# Mutating an antibody Fv against a Caerostris darwini protein

The target is an endonuclease/exonuclease/phosphatase domain-containing protein from Caerostris darwini.

Target sequence: MAQLNNTIKNHNLDFISLNEPYLFDNSIINIPLNCTIVAAQPSPKAAIVIKSNLNSQHVFSNEELVIIMSEFNLQHHLIVSIYCPPSHNMDDNLDILKNYILKYNNLPCIILGDLNAKSRVWGRRDLDERGSKVLSFCHLMDLNIENTPDMPPTYSSSRGDSWIDLVITRNIEQNFSLTVSDEITNSDHNMLFVQYSPPGTNATANNSLNQNY

Starting Fv, with heavy chain (HC) and light chain (LC) each numbered sequentially: VH: EVQLQESGPSLVKPSQTLSLTCSVTGDSISLDVISWIRKFPGNKLEYMGYILNSGNTDYHPSLKSRISITRDTSKNQHYLQLSSVTTEDTATYYCANVLFEYWGEGTLVTVSA VL: DIVLTQSPATLSVTPGDSVSLSCRASQSVSRSLHWYQQKSHESPRLLIKYASTLESGIPSRFSGSGSGTDFTLSINSVETEDFGMYFCQQSSINPYTFGGGTKLEIK

This is the structural model for those sequences.
Amino acid sequence: MAQLNNTIKNHNLDFISLNEPYLFDNSIINIPLNCTIVAAQPSPKAAIVIKSNLNSQHVFSNEELVIIMSEFNLQHHLIVSIYCPPSHNMDDNLDILKNYILKYNNLPCIILGDLNAKSRVWGRRDLDERGSKVLSFCHLMDLNIENTPDMPPTYSSSRGDSWIDLVITRNIEQNFSLTVSDEITNSDHNMLFVQYSPPGTNATANNSLNQNY
Amino acid sequence: EVQLQESGPSLVKPSQTLSLTCSVTGDSISLDVISWIRKFPGNKLEYMGYILNSGNTDYHPSLKSRISITRDTSKNQHYLQLSSVTTEDTATYYCANVLFEYWGEGTLVTVSA
Amino acid sequence: DIVLTQSPATLSVTPGDSVSLSCRASQSVSRSLHWYQQKSHESPRLLIKYASTLESGIPSRFSGSGSGTDFTLSINSVETEDFGMYFCQQSSINPYTFGGGTKLEIK
Repeated sequence: MAQLNNTIKNHNLDFISLNEPYLFDNSIINIPLNCTIVAAQPSPKAAIVIKSNLNSQHVFSNEELVIIMSEFNLQHHLIVSIYCPPSHNMDDNLDILKNYILKYNNLPCIILGDLNAKSRVWGRRDLDERGSKVLSFCHLMDLNIENTPDMPPTYSSSRGDSWIDLVITRNIEQNFSLTVSDEITNSDHNMLFVQYSPPGTNATANNSLNQNY
Repeated sequence: EVQLQESGPSLVKPSQTLSLTCSVTGDSISLDVISWIRKFPGNKLEYMGYILNSGNTDYHPSLKSRISITRDTSKNQHYLQLSSVTTEDTATYYCANVLFEYWGEGTLVTVSA
Repeated sequence: DIVLTQSPATLSVTPGDSVSLSCRASQSVSRSLHWYQQKSHESPRLLIKYASTLESGIPSRFSGSGSGTDFTLSINSVETEDFGMYFCQQSSINPYTFGGGTKLEIK
């Protein structure tokens, strides 16, 4: 959480998607100053940290999926943090997400998270079964995958590089950009910065796995 | 407060087209996609379909050749048309939001000669 | 089409009894199974979404469990207002389908 507070300050972040945040006694602790956290208790694997001055409403949460509605740029948006561990069937969370995207079909949507899925559409690993599910879901729901294969890996370890942390959008018309950061973190995952303007918020970051990011 | 209300004729003759309107009132962002459901005599519920903001539809396969779902966003109204009806189409017709959290009161439509 | 088979078809109980209603799917619907109550002359009312999540405003005596093909709605200490029809519904595979219902009636 200390590194997260510095990242929020240094980049003036409005929203942060967390996957596998650090837990103490099955709870997220040390919430950043002037922020609210949305996560299902106990033992959340996905969370959204949002500046307290932004208007937000809880929509849905479970251990691996958090959905909020927030108003910025004079428009309600769905903001989603999703974690799909490789050992779990992603169909459960994709089915729930599908239904909420249908429910709020007129709203722009920003989905961030570690999906543990591979495709040459968004990275440099061959399509796997999980990647096929993500592609099918995005086509069914008319969603855009913002990651491109020429971007840096989102995950790096001694076993190699992977492109598994995705930013997926719907009805985002203007001034949206995604950057995979090379900033040093305590995680094998790189931070993903989203900038969406104008007016209002300037960036959203996704940093997941193993250490409060 | 969110309300859904079905309206239309209660009696339709076989081979005609059944036409119903769902009027949505109240302030709810989640009511742009409306589903149609019917309940047959004997308490069997059947999902019929919906239309998305894009105009794309989802229809129950058994109804696909006879059903048309449309919307008028300026009036907050949704429309169901079911052509070539038979007595087997006698049911209470409901509209609901796409997650079936809010339901209209339902309207009984009888198909009879 | 996914067939949802509810059992029993009718369940007669005394207020204060605890009951369980079953819904079995013809193939996996993951956790995308929902439970509704419909009393006479009323519209259906959502009770439980995604197998186990209680809808806002629904009394805590209702609970849901299950995943895949086998699902249960439980009512702990039935009250007189609970009598009526109960339906399950799946939203995993189009077309969405409903179970045939369980009638909960006073003994």

Every structure and binding outcome here comes from computation, not from experiment.

1. HC I29M with LC R31Y is computed to be strongly unfavorable. In the starting design, HC Ile29 in CDR-H1 nestles against target His76, Tyr104 and Leu107, while LC Arg31 in CDR-L1 rests on target Asp92. The variant has no reliable placement on the target. Flexible methionine may fit less snugly than branched isoleucine, and tyrosine removes a positive charge beside an acid, but the two effects cannot be separated.

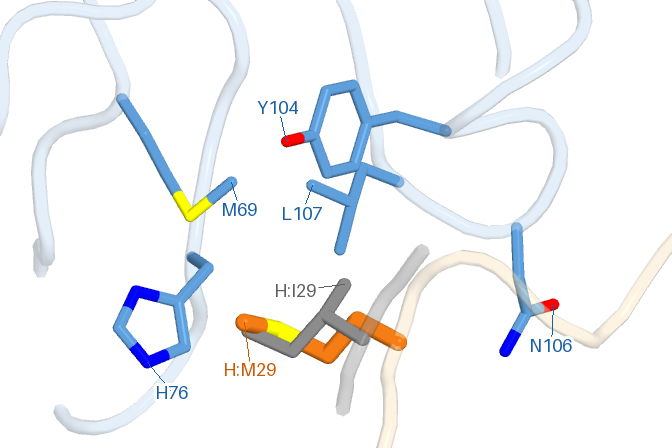
HC I29M near target His76, Tyr104 and Leu107, with the old side chain in gray, the new one in orange and target residues in blue. Only one of the repeated predictions is pictured each time, with dashes for its possible hydrogen bonds; the text follows the consensus of the predictions, so the two can differ.

2. With HC N53Y, predicted affinity decreases. HC Asn53 in CDR-H2 lies against target loop residues Asn105 and Asn106 and makes a backbone hydrogen bond with the former. The tyrosine variant's position is uncertain, though a large ring plausibly crowds this polar loop. The starting design remains the incumbent.

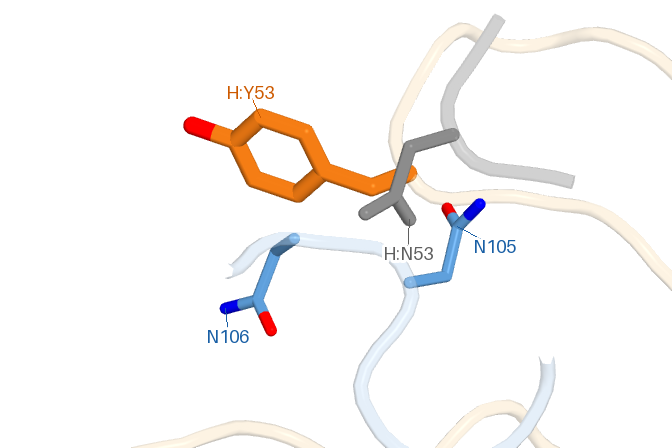
HC N53Y beside target Asn105 and Asn106.

3. LC Y50Q raises predicted affinity and becomes the incumbent. The CDR-L2 tyrosine covers target Ile96 and Tyr100 and hydrogen-bonds to target Asn99, whereas glutamine only grazes Ile96 and Asn99. LC Ser91 and LC Tyr96 also lose their bonds to Asn99, and HC Val98 leaves target Lys103. New hydrogen bonds join HC Ser54 to target Asp142 and LC Ser32 to target Asp95. The local contacts do not explain the gain, which may reflect a wider resettling of the interface.

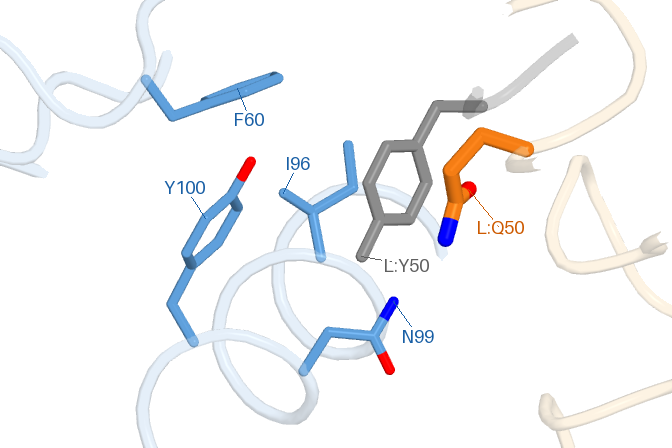
LC Y50Q with target Phe60, Ile96, Asn99 and Tyr100.

4. Predicted affinity falls sharply for HC Y50L/N53D plus LC S92G, and the model cannot settle on a binding mode. In the incumbent, HC Tyr50 leans on target Leu102, HC Asn53 hydrogen-bonds with target Asn105, and LC Ser92 bonds to target Asp95. Leucine has a shorter reach, aspartate lacks the amide's donor group, and glycine has no hydroxyl. Any of these could matter.

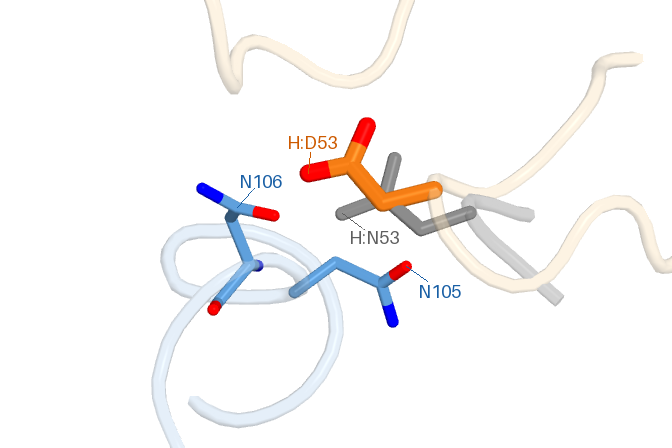
HC N53D by target Asn105 and Asn106, with the variant laid onto the earlier design's pose.

5. Combining HC S54I with LC S30P/S91T is computed to be highly unfavorable. HC Ser54 and LC Ser30 hydrogen-bond to target Asp142 and Asp92, respectively, and LC Ser91 brushes target Lys98 and Asn99. No dependable complex emerges afterward. Isoleucine and proline cannot replace the hydroxyl bonds, and proline may distort CDR-L1, but no single cause is isolated.

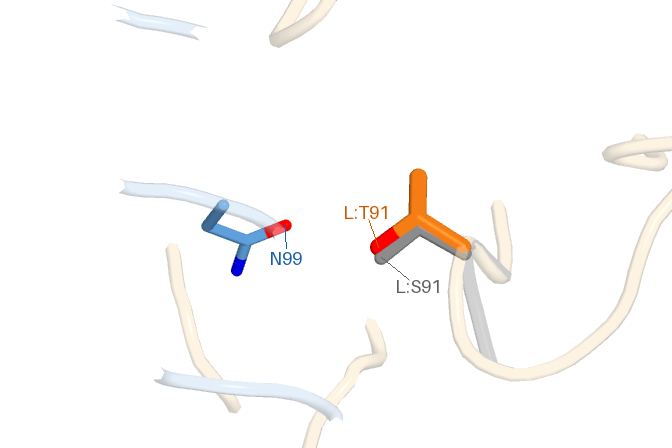
LC S91T near target Asn99, with the variant superimposed on the earlier design's pose.

6. HC N53Y, now on the LC Gln50 background, brings a large decrease in predicted affinity. The asparagine's hydrogen bonds to target Asn105 and its contact with target Asn106 give way to an uncertain pose. Tyrosine fares poorly on both backgrounds, suggesting that this loop suits a compact amide better than an aromatic ring.

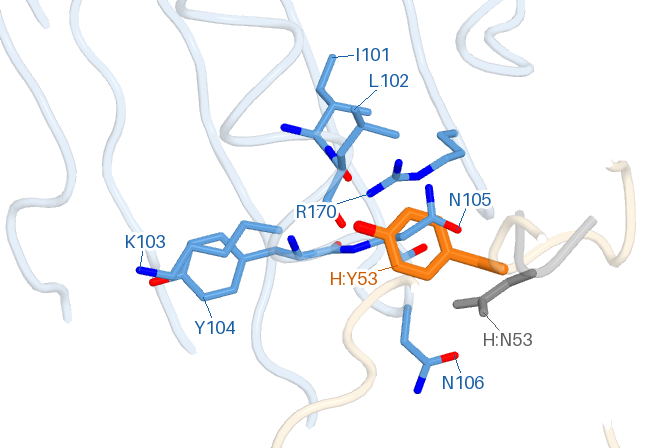
HC N53Y with target Ile101 through Asn106 and Arg170, the variant overlaid on the earlier design's pose.

7. The CDR-H1 mutation HC L31Y is computed to be very unfavorable. HC Leu31 has no persistent contact with the target, yet the tyrosine variant cannot be placed with confidence. Lost contacts offer no explanation. The extra bulk may disturb the loop that presents HC Ile29, Ser30 and Asp32.

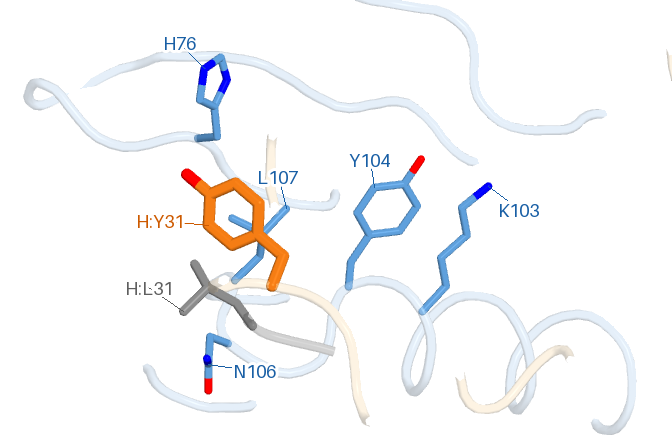
HC L31Y with target His76, Lys103, Tyr104, Asn106 and Leu107.

8. HC L31V leaves predicted affinity essentially unchanged, and the incumbent keeps leucine. Neither side chain touches the target consistently. Taken with the tyrosine result, this suggests a position that tolerates a smaller aliphatic residue more readily than a large ring.

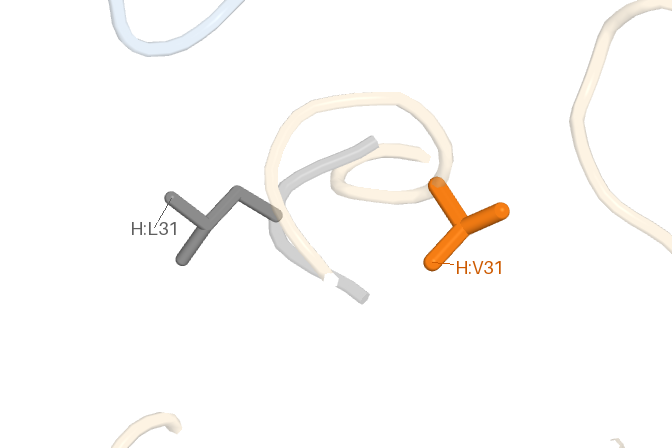
HC L31V, with the old binder laid onto the new pose and no target residue close enough to draw.

9. Pairing HC L52S with LC S30R lowers predicted affinity steeply. HC Leu52 in CDR-H2 sits against target Asn105, and LC Ser30 hydrogen-bonds to target Asp92. The variant yields no trustworthy pose. Serine gives up most of leucine's packing surface, while arginine brings length and charge to an acidic patch. This pair alone cannot show which is responsible.

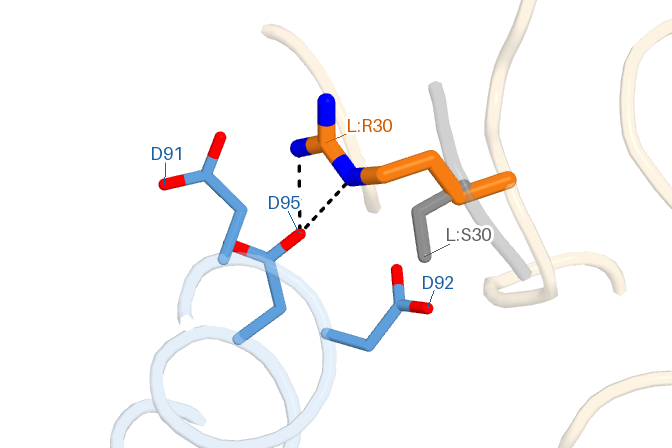
LC S30R near target Asp91, Asp92 and Asp95.

10. For LC S30R/N94S, predicted affinity increases, and both mutations are carried forward. LC Arg30 trades serine's bond to target Asp92 for packing on target Asp91 and a salt bridge with target Asp95. In CDR-L3, LC Ser94 lacks the asparagine's hydrogen bond to target Lys98, and LC Ser92 lets go of Asp95. A long cation is a natural match for this acidic stretch of helix, although arginine's contribution is not isolated. Its presence here makes HC L52S the likelier source of trouble in variant 9.

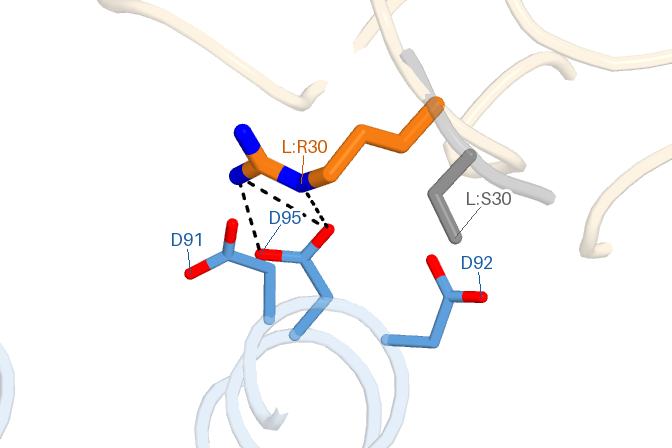
LC S30R alongside target Asp91, Asp92 and Asp95.

11. HC Y50I/N53Q/V98S is computed to be markedly unfavorable, with no well-defined docking position. In the incumbent, HC Val98 in CDR-H3 packs against target Leu102, which HC Tyr50 touches lightly, and HC Asn53 meets target Asn105 and Asn106. The mutations thin the hydrophobic cover over Leu102 and lengthen the amide beside the loop. Either change could contribute.

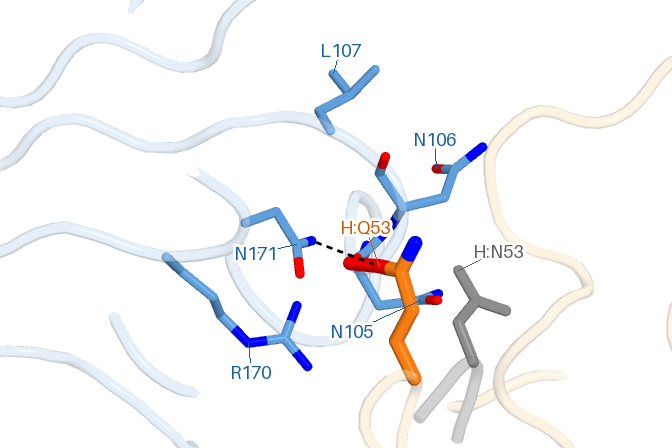
HC N53Q with target Asn105, Asn106, Leu107, Arg170 and Asn171.

12. Predicted affinity decreases with HC S30D/N53K/V98I. HC Asp30 adds a salt bridge to target Lys103 and a hydrogen bond to target Tyr104, where serine only packs. HC Ile98 reaches Lys103 as well as target Leu102, and LC Arg30 gains a salt bridge to target Asp91. However, HC Lys53 keeps only the contact with target Asn106, losing the backbone hydrogen bond with target Asn105, and HC Val33 also leaves Asn105. A poorer fit at this loop may outweigh the additions, so extra salt bridges do not guarantee a better design.

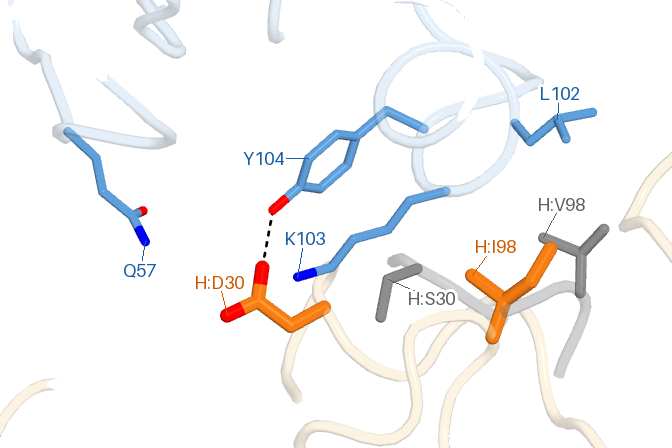
HC S30D/V98I with target Gln57, Leu102, Lys103 and Tyr104.

13. HC S30T/L52I together with LC R30S produces a large drop in predicted affinity. HC Thr30 preserves the packing on target Lys103 and Tyr104, but HC Ile52 touches target Met141 instead of Asn105. LC Ser30 exchanges the salt bridge with target Asp95 for its earlier bond to target Asp92. HC Ile29 also loses target His76, and HC Asn53 leaves target Asn106 while gaining a hydrogen bond to Asn105. The missing salt bridge and the rearranged CDR-H2 contacts are both plausible causes.

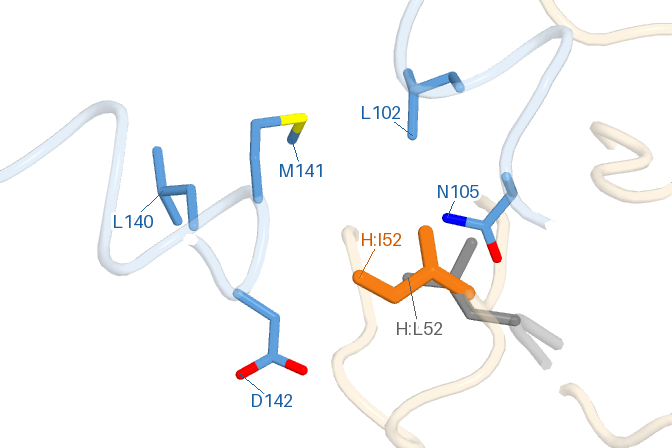
HC L52I among target Leu102, Asn105, Leu140, Met141 and Asp142.

14. On its own, HC S54D is computed to be strongly unfavorable. The CDR-H2 serine just reaches target Asp142, whereas aspartate makes no lasting contact and the binder shifts on the target. Repulsion between the acids could play a part in this particular arrangement.

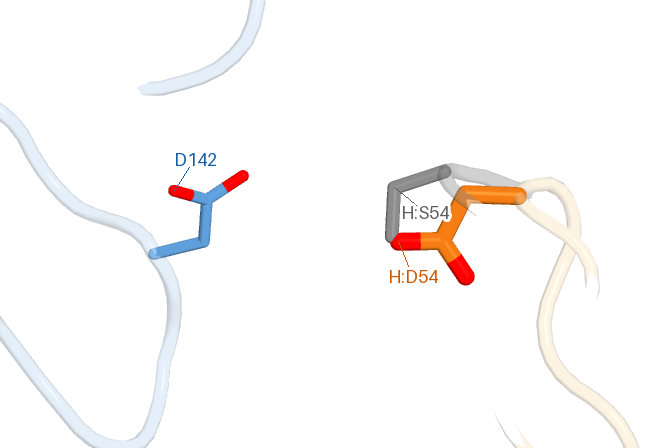
HC S54D near target Asp142.

15. HC S54D combined with LC Q50Y/S91D increases predicted affinity and takes over as the incumbent. The restored LC Tyr50 packs against target Phe60, Ile96 and Tyr100 and hydrogen-bonds to target Asn99. LC Asp91 in CDR-L3 turns serine's glancing contact into another hydrogen bond with Asn99. HC Val98 regains target Lys103 and HC Leu99 gains target Tyr100, while HC Val33 and Asn53 lose their packing and backbone bond, respectively, with target Asn105. HC Asp54 still has no steady partner. The light chain mutations may anchor the helix well enough to accommodate it, but their shares are unknown. Since replacing LC Tyr50 helped earlier, its value appears to depend on its surroundings.

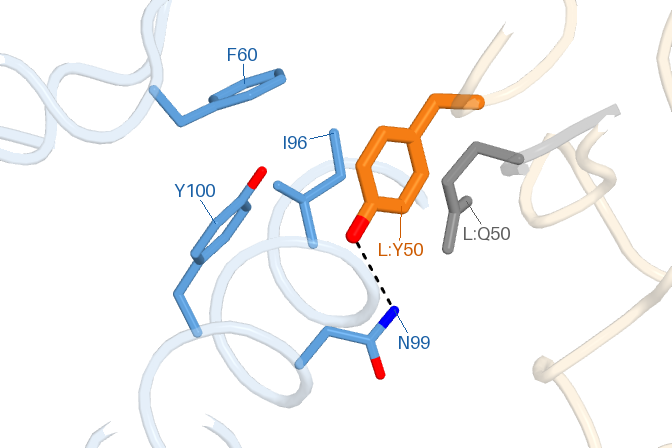
LC Q50Y with target Phe60, Ile96, Asn99 and Tyr100.

Variant 15 is the best design overall, with a confidently modelled interface and much higher predicted affinity than the start. It carries HC S54D and LC S30R/S91D/N94S, with LC position 50 back at tyrosine.

Final sequence: VH: EVQLQESGPSLVKPSQTLSLTCSVTGDSISLDVISWIRKFPGNKLEYMGYILNDGNTDYHPSLKSRISITRDTSKNQHYLQLSSVTTEDTATYYCANVLFEYWGEGTLVTVSA VL: DIVLTQSPATLSVTPGDSVSLSCRASQSVRRSLHWYQQKSHESPRLLIKYASTLESGIPSRFSGSGSGTDFTLSINSVETEDFGMYFCQQDSISPYTFGGGTKLEIK

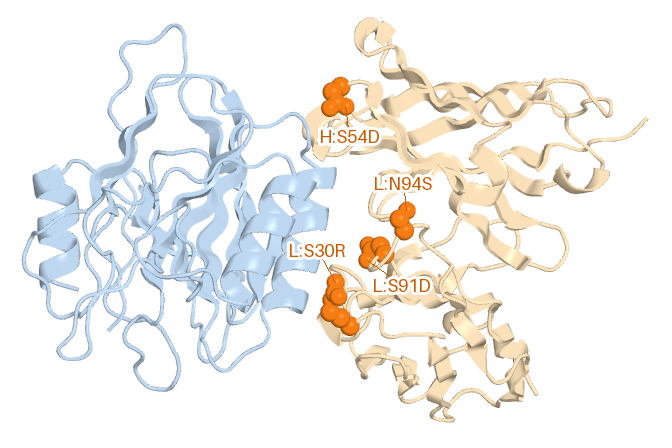
The final complex, with the target in pale blue, the binder in pale orange and side chains that differ from the start as orange spheres.

The predictions favor a binder that follows the changing chemistry of the target's helix. At the acidic end, target Asp91, Asp92 and Asp95 suit arginines at LC 30 and 31 and a hydroxyl at LC 32. In the middle, target Asn99 takes hydrogen-bonding partners, here LC Asp91 and LC Tyr50, whose ring also covers target Phe60, Ile96 and Tyr100. Farther along, target Leu102 and Lys103 suit hydrophobic packing from HC Tyr50, Val98 and Leu99, with HC Glu101 balancing the lysine's charge. Branched, nonpolar HC Ile29 fits against target Met69, His76, Tyr104 and Leu107, while HC Ser30 and Asp32 line the adjoining target loop.

The predictions disfavor tyrosine at HC 31 or 53. They also support keeping HC Leu52 and Asn53: every variant replacing either ranks lower, although most carry other mutations and neither residue holds a steady contact in the final model. HC Asp54 is unfavorable alone and appears in a favored design only with LC Tyr50 and Asp91, so it is best judged as part of that combination.